The target, a TetR family transcriptional regulator: MTRDAGRPLRADAQRNRDKILAAAVRVFTEEGLDAHFERIAREAGVGTGTLYRNFPTREALIEAAYRNEVARLCDAVPGLLAAMSPPEALRAWTRRFIDYATAKLGMADALRAVVSAGTNPYADSHKMIQAALSSLMDANTAAGTIRSDISPTDMFAALAGIALTSAKPEQREQAERLLDLTLDGLKAAPSRLPGN

The starting binder, a nanobody: QVQLVESGGGLVQPGGSLRLSCVDSRSLVRYLISNWYRQAPGKERELVAALIVLDRTLYADSVKGRFTISRDNAKNTVYLQMRDLKPEDTAVYYCNLENILLERDSPWGQGTQVTVSS

Modelled complex:
């Protein structure tokens, strides 16, 4: 049994799991509830037996795929801040938010099946995304690159509004222009209404 | 505050048709998913049809091919066209709107009664 710094069997199993979840997002987005496990396995490069052993039910796979998308969005923050300036990291993250929202919309009918089965796939996702956004805004405020009078809650609502109105794939360039407009607004100086 | 008003229910013979309407006093544009549910006496509320902003639809197996969900954003109205009605379709029908991105739903309205007499 190989182990240690050499990248053990756990790393290989995790890569297989990641491939399965990415394929599941694509297939559920295209086929919805009618998504075929055989196609997911094929696109992931695994056998159908391997897929069923990892995800015994459709609901388990759907929930895991959604939670993986949330994790990918939220876990991106440290890497972005390490690789680029705070305003560049925030900008890059908002593009990933649109990707996340598109995947969530594409999986909407599949996610409803999970809710009907009694599982809440959305548990904590809103808090996690809000915390990720807050972390990015805090870094920008500390760097002096954005105004300090816009809450993460308001910014999240703005991002959700852009995703809602630009949900179709052909609207991606519009979504990006609206993100840029919003981000430019964060650079503006003027204060708003006082807190009381 | 969102206020939903369902209408168009009534008494109909088996095989008949009804068109239900759900009007939102504000605007449907803020919601990604439009739903119709129904609840028969003594039963839990069940999803009948859903319309997602990307024009995908979902129907309960018991109504596929007979019911059609649609919406008209200019009129702030969601429709449920019901054809070939059966006694088992007898229920109170409710609409509900979701913003899946913000995880918010509209409040429930009073519903509209559909009765299919045998």
């Amino acid at each position: 049994m190989t182990r240690d710094a050499g990248r053990p069997l756990r790393a290989d199993a995790q890569r297989n799991r990641d491939k399965i979840l990415a394929a599941a997002v694509r297939v559920f987005t295209e086929e919805g509830l009618d998504a075929h496990f055989e196609r997911i396995a094929r696109e992931a490069g695994v056998g159908t037996g391997t897929l069923y052993r990892n995800f015994p039910t459709r609901e388990a796979l759907i929930e895991a795929a959604y939670r993986n998308e949330v994790a990918r969005l939220c876990d991106a923050v440290p890497g972005l801040l390490a690789a680029m300036s705070p305003p560049e990291a925030l900008r890059a993250w908002t593009r990933r938010f649109i990707d996340y929202a598109t995947a969530k919309l594409g999986m909407a009918d599949a996610l409803r099946a999970v809710v009907s089965a009694g599982t809440n796939p959305y548990a904590d996702s809103h808090k996690m995304i809000q915390a990720a956004l807050s972390s990015l805004m805090d870094a920008n405020t500390a760097a002096g690159t954005i105004r300090s009078d816009i809450s993460p809650t308001d910014m999240f609502a703005a991002l959700a509004g852009i995703a809602l109105t630009s949900a179709k794939p052909e609207q991606r360039e519009q979504a990006e222009r609206l993100l840029d407009l919003t981000l430019d607004g964060l650079k503006a100086a003027p204060s708003r209404l006082p807190g009381n | 505050q969102v206020q939903l008003v369902e209408s168009g229910g009534g008494l109909v013979q088996p095989g008949g048709s009804l068109r239900l309407s759900c009007v939102d006093s504000r605007s449907l544009v803020r919601y990604l998913i439009s739903n119709w549910y129904r609840q028969a006496p003594g039963k839990e509320r069940e999803l009948v049809a859903a319309l997602i902003v990307l024009d995908r639809t979902l129907y309960a197996d018991s109504v596929k091919g007979r019911f059609t969900i649609s919406r008209d954003n200019a009129k702030n109205t969601v429709y449920l066209q019901m054809r070939d009605l059966k006694p088992e379709d007898t229920a109170v029908y409710y609409c509900n709107l979701e913003n899946i991105l913000l995880e918010r739903d509209s409040p429930w309205g009073q519903g509209t009664q559909v009765t299919v007499s045998s």

The site is mostly helical, mixing nonpolar target residues such as Ala108, Ala160 and Leu164 with charged ones such as Lys104, Asp109 and Arg112. Numbering runs sequentially along each chain, without an antibody scheme, and mutations always belong to the binder. None of these binders has been made or tested; every structure and outcome is computed. The starting design, our first lead, has no reliably predicted position on the target.

## Variant 1

Problem: Is L102K, in CDR3, harmful or helpful to the modelled complex?

Solution: Harmful. Neither design docks convincingly, so contacts cannot tell us why. We keep the starting design.

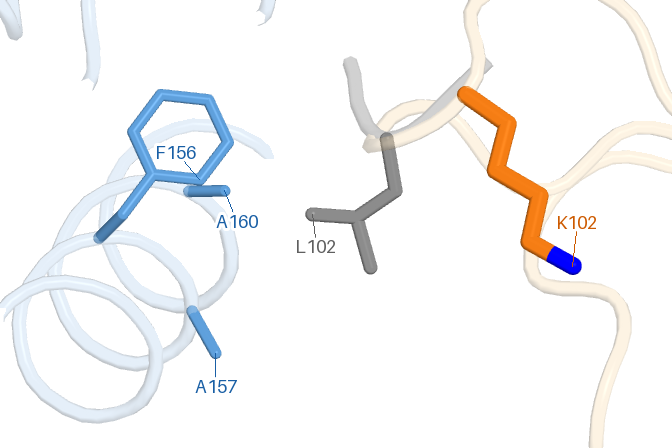
L102K near target Phe156, Ala157 and Ala160, with the old side chain gray, the new one orange and the target blue. The close-ups each come from a single predicted structure, whose polar contacts are dashed; only those that persist from model to model count as bonds in the text.

## Variant 2

Problem: Would Y31G in CDR1 and L101M in CDR3 together be expected to raise or lower binding?

Solution: Raise it, most likely, and both are kept. A definite pose emerges: binder Met101 lies against target Phe97, Ala101, Ala160 and Leu164, while binder Gly31 grazes that leucine. Methionine plausibly suits this nonpolar patch, but either mutation could be responsible.

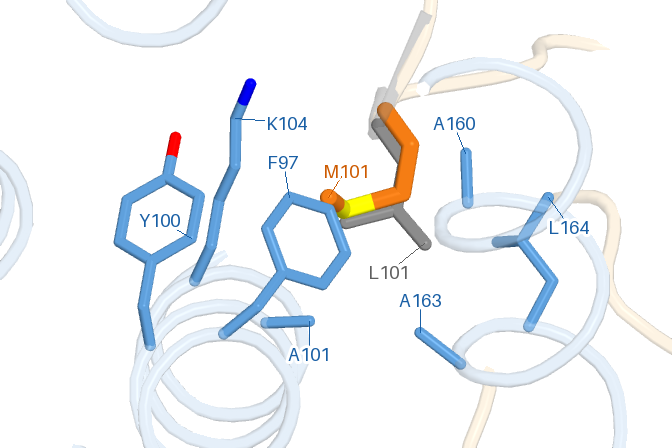
L101M with target Phe97, Ala101, Ala160 and Leu164.

## Variant 3

Problem: Does the CDR3 pair M101S and E103D favour predicted binding or disfavour it?

Solution: Disfavours it strongly, leaving no dependable pose. Serine probably cannot fill methionine's patch, and aspartate may be too short to replace binder Glu103, which forms a salt bridge with target Lys104 and touches Tyr122.

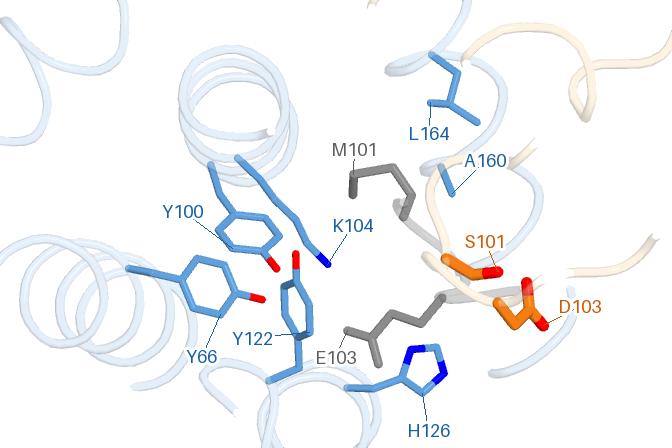
M101S and E103D laid onto the earlier design's pose, near target Lys104, Tyr122 and Leu164.

## Variant 4

Problem: Is G31N harmful or helpful to the predicted complex?

Solution: Neither; roughly neutral, so glycine stays. Asparagine turns a faint touch on target Leu164 into packing and a hydrogen bond to its backbone. Perhaps that only repays the cost of shedding water.

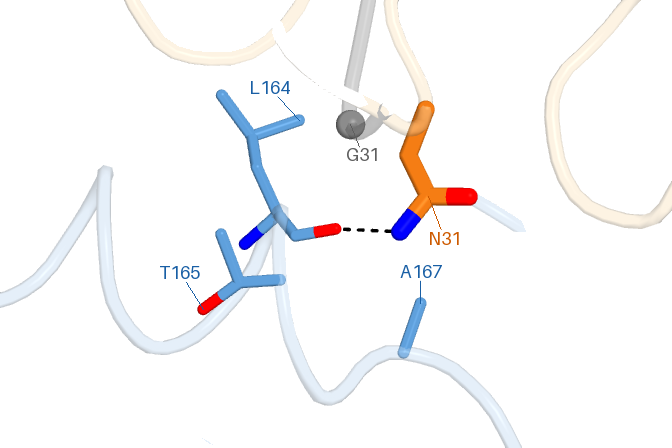
G31N with target Leu164, Thr165 and Ala167.

## Variant 5

Problem: Relative to the current lead, would I52T in CDR2 be expected to raise or lower binding?

Solution: Raise it, most likely. Isoleucine skims target Ala108 and Arg112, whereas threonine settles against Ala108 and Asp109. Binder Arg56 also gains a hydrogen bond to the backbone of target Glu30. A smaller, polar residue may suit these charged surroundings, and we keep it.

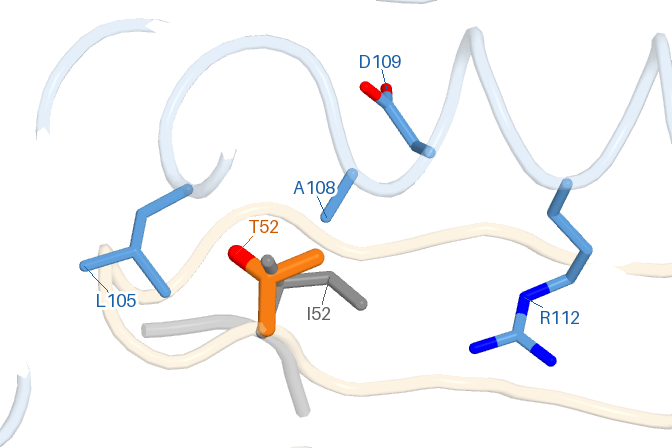
I52T with target Ala108, Asp109 and Arg112.

## Variant 6

Problem: Does L54G, in CDR2, favour modelled binding or disfavour it?

Solution: Disfavours it. Contact with target Ala167 disappears, and binder Leu47 and Leu58 come away from target Arg112, suggesting that glycine loosens more than its own position.

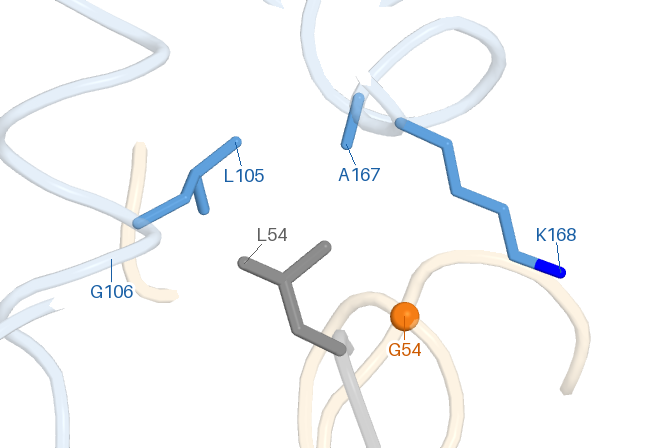
L54G with target Leu105, Gly106 and Ala167.

## Variant 7

Problem: Is I33P, in CDR1, harmful or helpful to the computed complex?

Solution: Very harmful. Isoleucine only brushes target Ala108 and Arg112, yet with proline the binder cannot be placed reliably. Proline may distort the backbone supporting the loop.

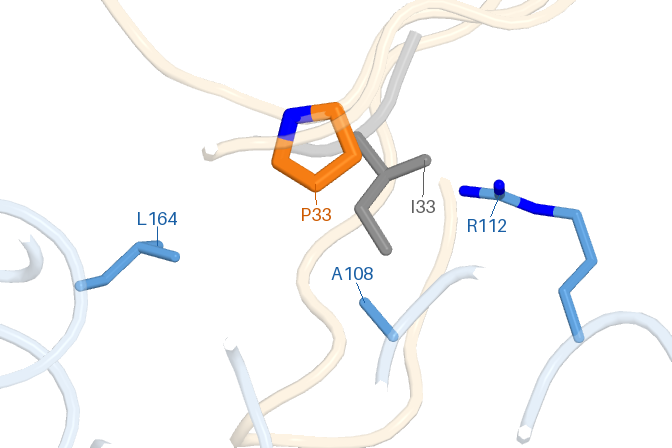
I33P with target Ala108, Arg112 and Leu164.

## Variant 8

Problem: Would L54N with E103V be expected to raise or lower binding?

Solution: Lower it sharply, most likely, and the pose becomes uncertain. Valine cannot make glutamate's salt bridge to target Lys104, and asparagine is a polar substitute for the leucine on target Ala167. Either loss could matter.

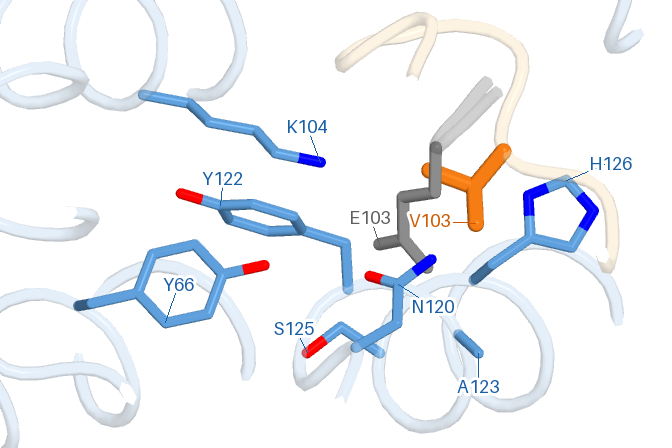
E103V with target Lys104, Tyr122 and His126.

## Variant 9

Problem: Does N99I, in CDR3, favour predicted binding or disfavour it?

Solution: Disfavours it heavily, with no clear docking left. Asparagine's marginal contact with target Leu164 does not explain this; it may instead help shape the loop.

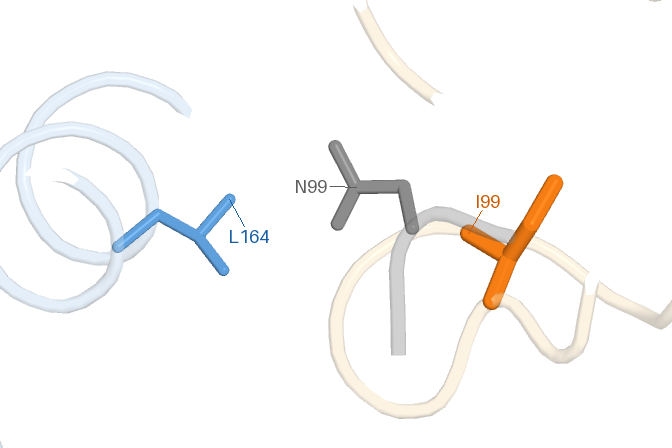
N99I with target Leu164.

## Variant 10

Problem: Is L58F, in CDR2, harmful or helpful to the modelled complex?

Solution: Helpful, and it joins the current lead. Leucine reaches only target Arg112, while phenylalanine also covers Leu33, Ala113 and Ser116. Binder Ala50 now meets that arginine too. The broad ring seems to fit the helix surface better.

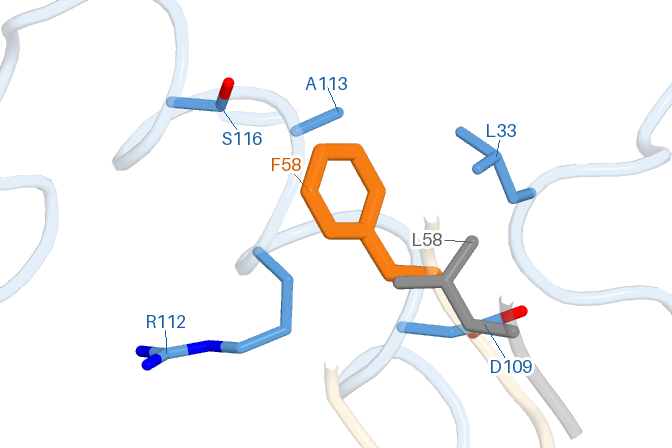
L58F with target Leu33, Arg112, Ala113 and Ser116.

## Variant 11

Problem: Relative to the current lead, would M101L be expected to raise or lower binding?

Solution: Raise it, most likely, so leucine returns. It gives up target Phe97 and Tyr100 but retains Ala101, Lys104, Ala160 and Leu164. Binder Glu103 gains hydrogen bonds to target His126, perhaps because the loop seats better. This hints that Y31G drove the gain in variant 2, although the surrounding sequence has since changed.

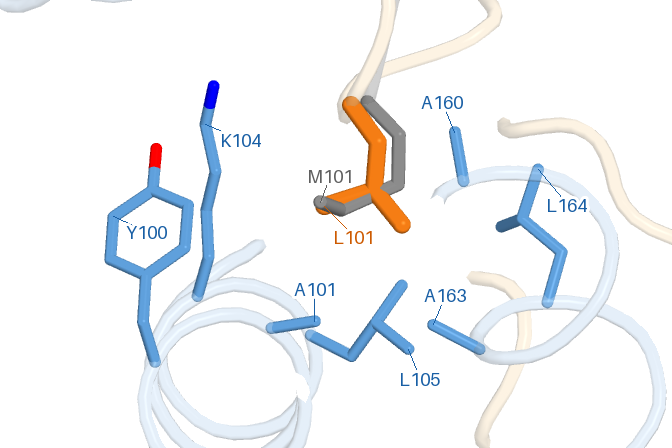
M101L with target Ala101, Lys104, Ala160 and Leu164.

## Variant 12

Problem: Does N99Y favour computed binding or disfavour it?

Solution: Disfavours it severely. Asparagine hardly meets target Leu164, yet tyrosine, like isoleucine, leaves the pose unresolved. The loop may need something small and polar here.

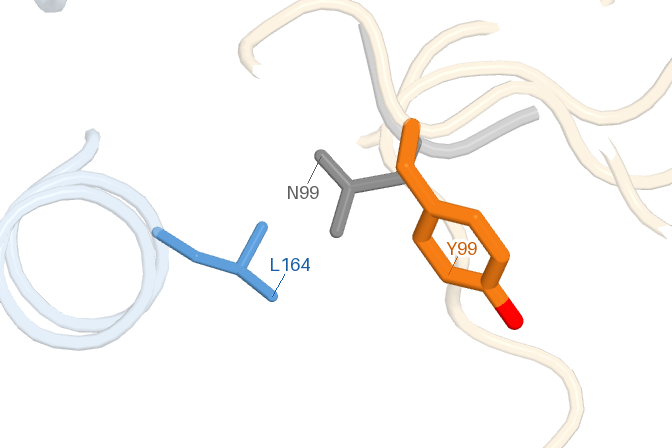
N99Y with target Leu164.

## Variant 13

Problem: Is E98D, in CDR3, harmful or helpful to the predicted complex?

Solution: Harmful. The salt bridge with target Arg112 survives, and binder Asn35 adds a hydrogen bond to that arginine, so the contacts offer no clear cause. The shorter side chain may strain the pairing.

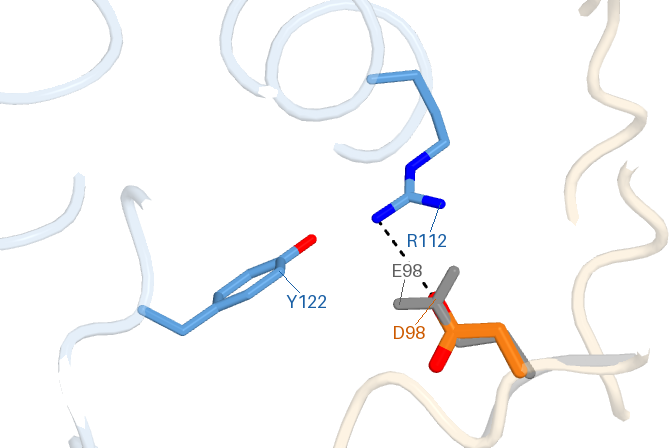
E98D with target Arg112 and Tyr122.

## Variant 14

Problem: Would F58L, with I100V in CDR3, be expected to raise or lower binding?

Solution: Lower it greatly, most likely. Leucine makes only glancing contacts where the ring lay on target Arg112, Ala113 and Ser116. Valine keeps a backbone hydrogen bond to target Lys104 but loses Ala108, and binder Arg56 leaves target Glu30 and Asp109. Both smaller side chains may contribute.

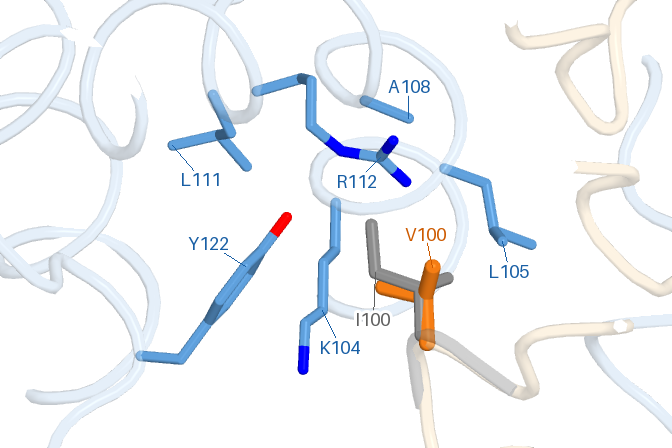
I100V with target Lys104, Ala108 and Tyr122.

## Variant 15

Problem: Does E98I favour modelled binding or disfavour it?

Solution: Disfavours it strongly. Uncharged isoleucine forfeits the salt bridge to target Arg112. Binder Phe58 also leaves that arginine, and binder Thr52 and Arg56 leave target Asp109, suggesting that the bridge steadies its neighbourhood.

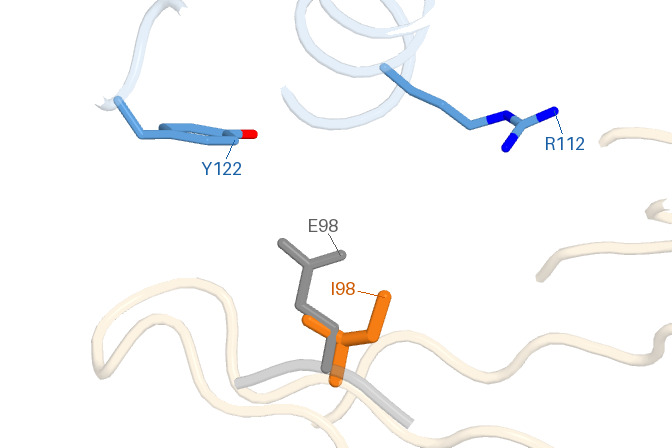
E98I with target Arg112 and Tyr122.

## Variant 16

Problem: Is F58D harmful or helpful to the computed complex?

Solution: Very harmful. Aspartate loses the ring's packing on target Arg112, Ala113 and Ser116 without pairing with the arginine. A new salt bridge from binder Asp55 to target Lys168 does not compensate. Covering the surface apparently matters more here than matching its charge.

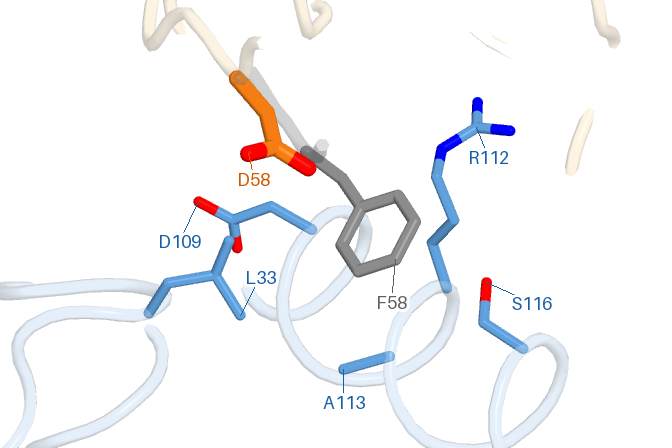
F58D with target Leu33, Arg112, Ala113 and Ser116.

## Variant 17

Problem: Would G31N with F58Y be expected to raise or lower binding?

Solution: Neither; it would likely leave binding unchanged, and the current lead stands. Tyrosine preserves the ring's packing and adds a hydrogen bond to target Ser116, while asparagine, like glycine, just grazes target Leu164. Either aromatic ring seems acceptable.

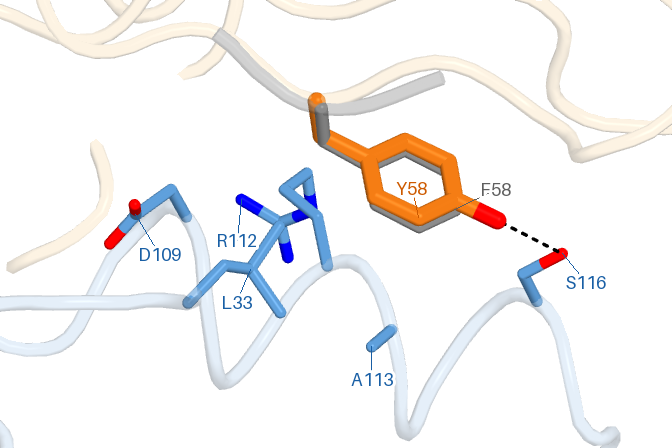
F58Y with target Arg112, Ala113 and Ser116.

## Variant 18

Problem: Does I33F with L54G favour predicted binding or disfavour it?

Solution: Disfavours it greatly, and no credible pose remains. Both original residues make only light contacts, isoleucine with target Ala108 and Arg112, leucine with target Leu105, Gly106 and Ala167. L54G alone is unfavourable in variant 6, and phenylalanine may add crowding.

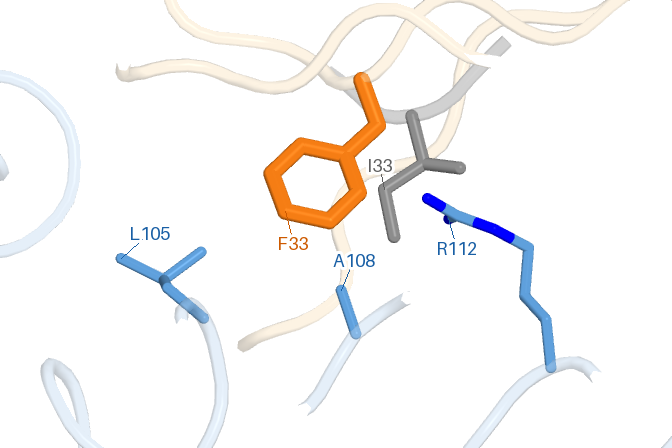
I33F with target Leu105, Ala108 and Arg112.

## What the target wants

The best design carries Y31G, I52T and L58F and is predicted to bind far better than the start: QVQLVESGGGLVQPGGSLRLSCVDSRSLVRGLISNWYRQAPGKERELVAALTVLDRTFYADSVKGRFTISRDNAKNTVYLQMRDLKPEDTAVYYCNLENILLERDSPWGQGTQVTVSS

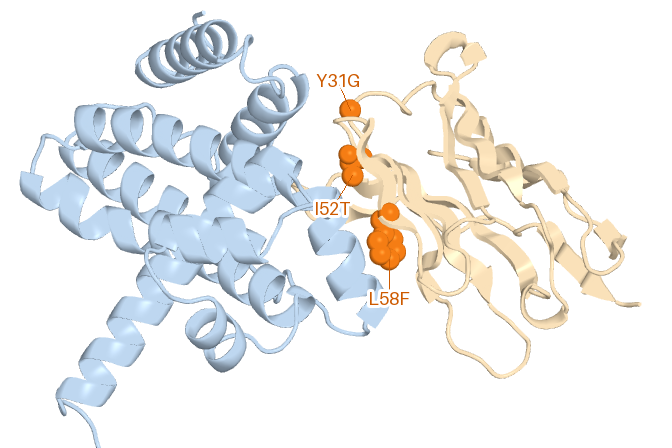
The final complex, with the target pale blue, the binder pale orange and side chains that differ from the start as orange spheres.

The predictions favour surrounding target Arg112. Binder Glu98 supplies the opposite charge, apparently at a better length than aspartate, while Leu47, Ala50 and an aromatic ring at position 58 supply packing. Nearby, small, polar binder Thr52 suits target Ala108 and Asp109, and binder Arg56 hydrogen-bonds to the target backbone.

Along CDR3, they favour nonpolar side chains followed by an acid. Binder Ile100 rests on target Lys104, Ala108 and Tyr122, and binder Leu101 and Leu102 cover the patch around target Ala160. Binder Glu103 pairs with target Lys104 and hydrogen-bonds to Ser125 and His126. Binder positions 100 and 103 are never varied alone, so their individual importance is less certain.

In the binder, the predictions argue against proline at 33, glycine at 54, aspartate at 58, bulky replacements for Asn99 and, on the evidence of the starting design alone, lysine at 102. They also advise caution in reading contacts: an added hydrogen bond may bring nothing, and a residue that scarcely meets the target may still be hard to replace.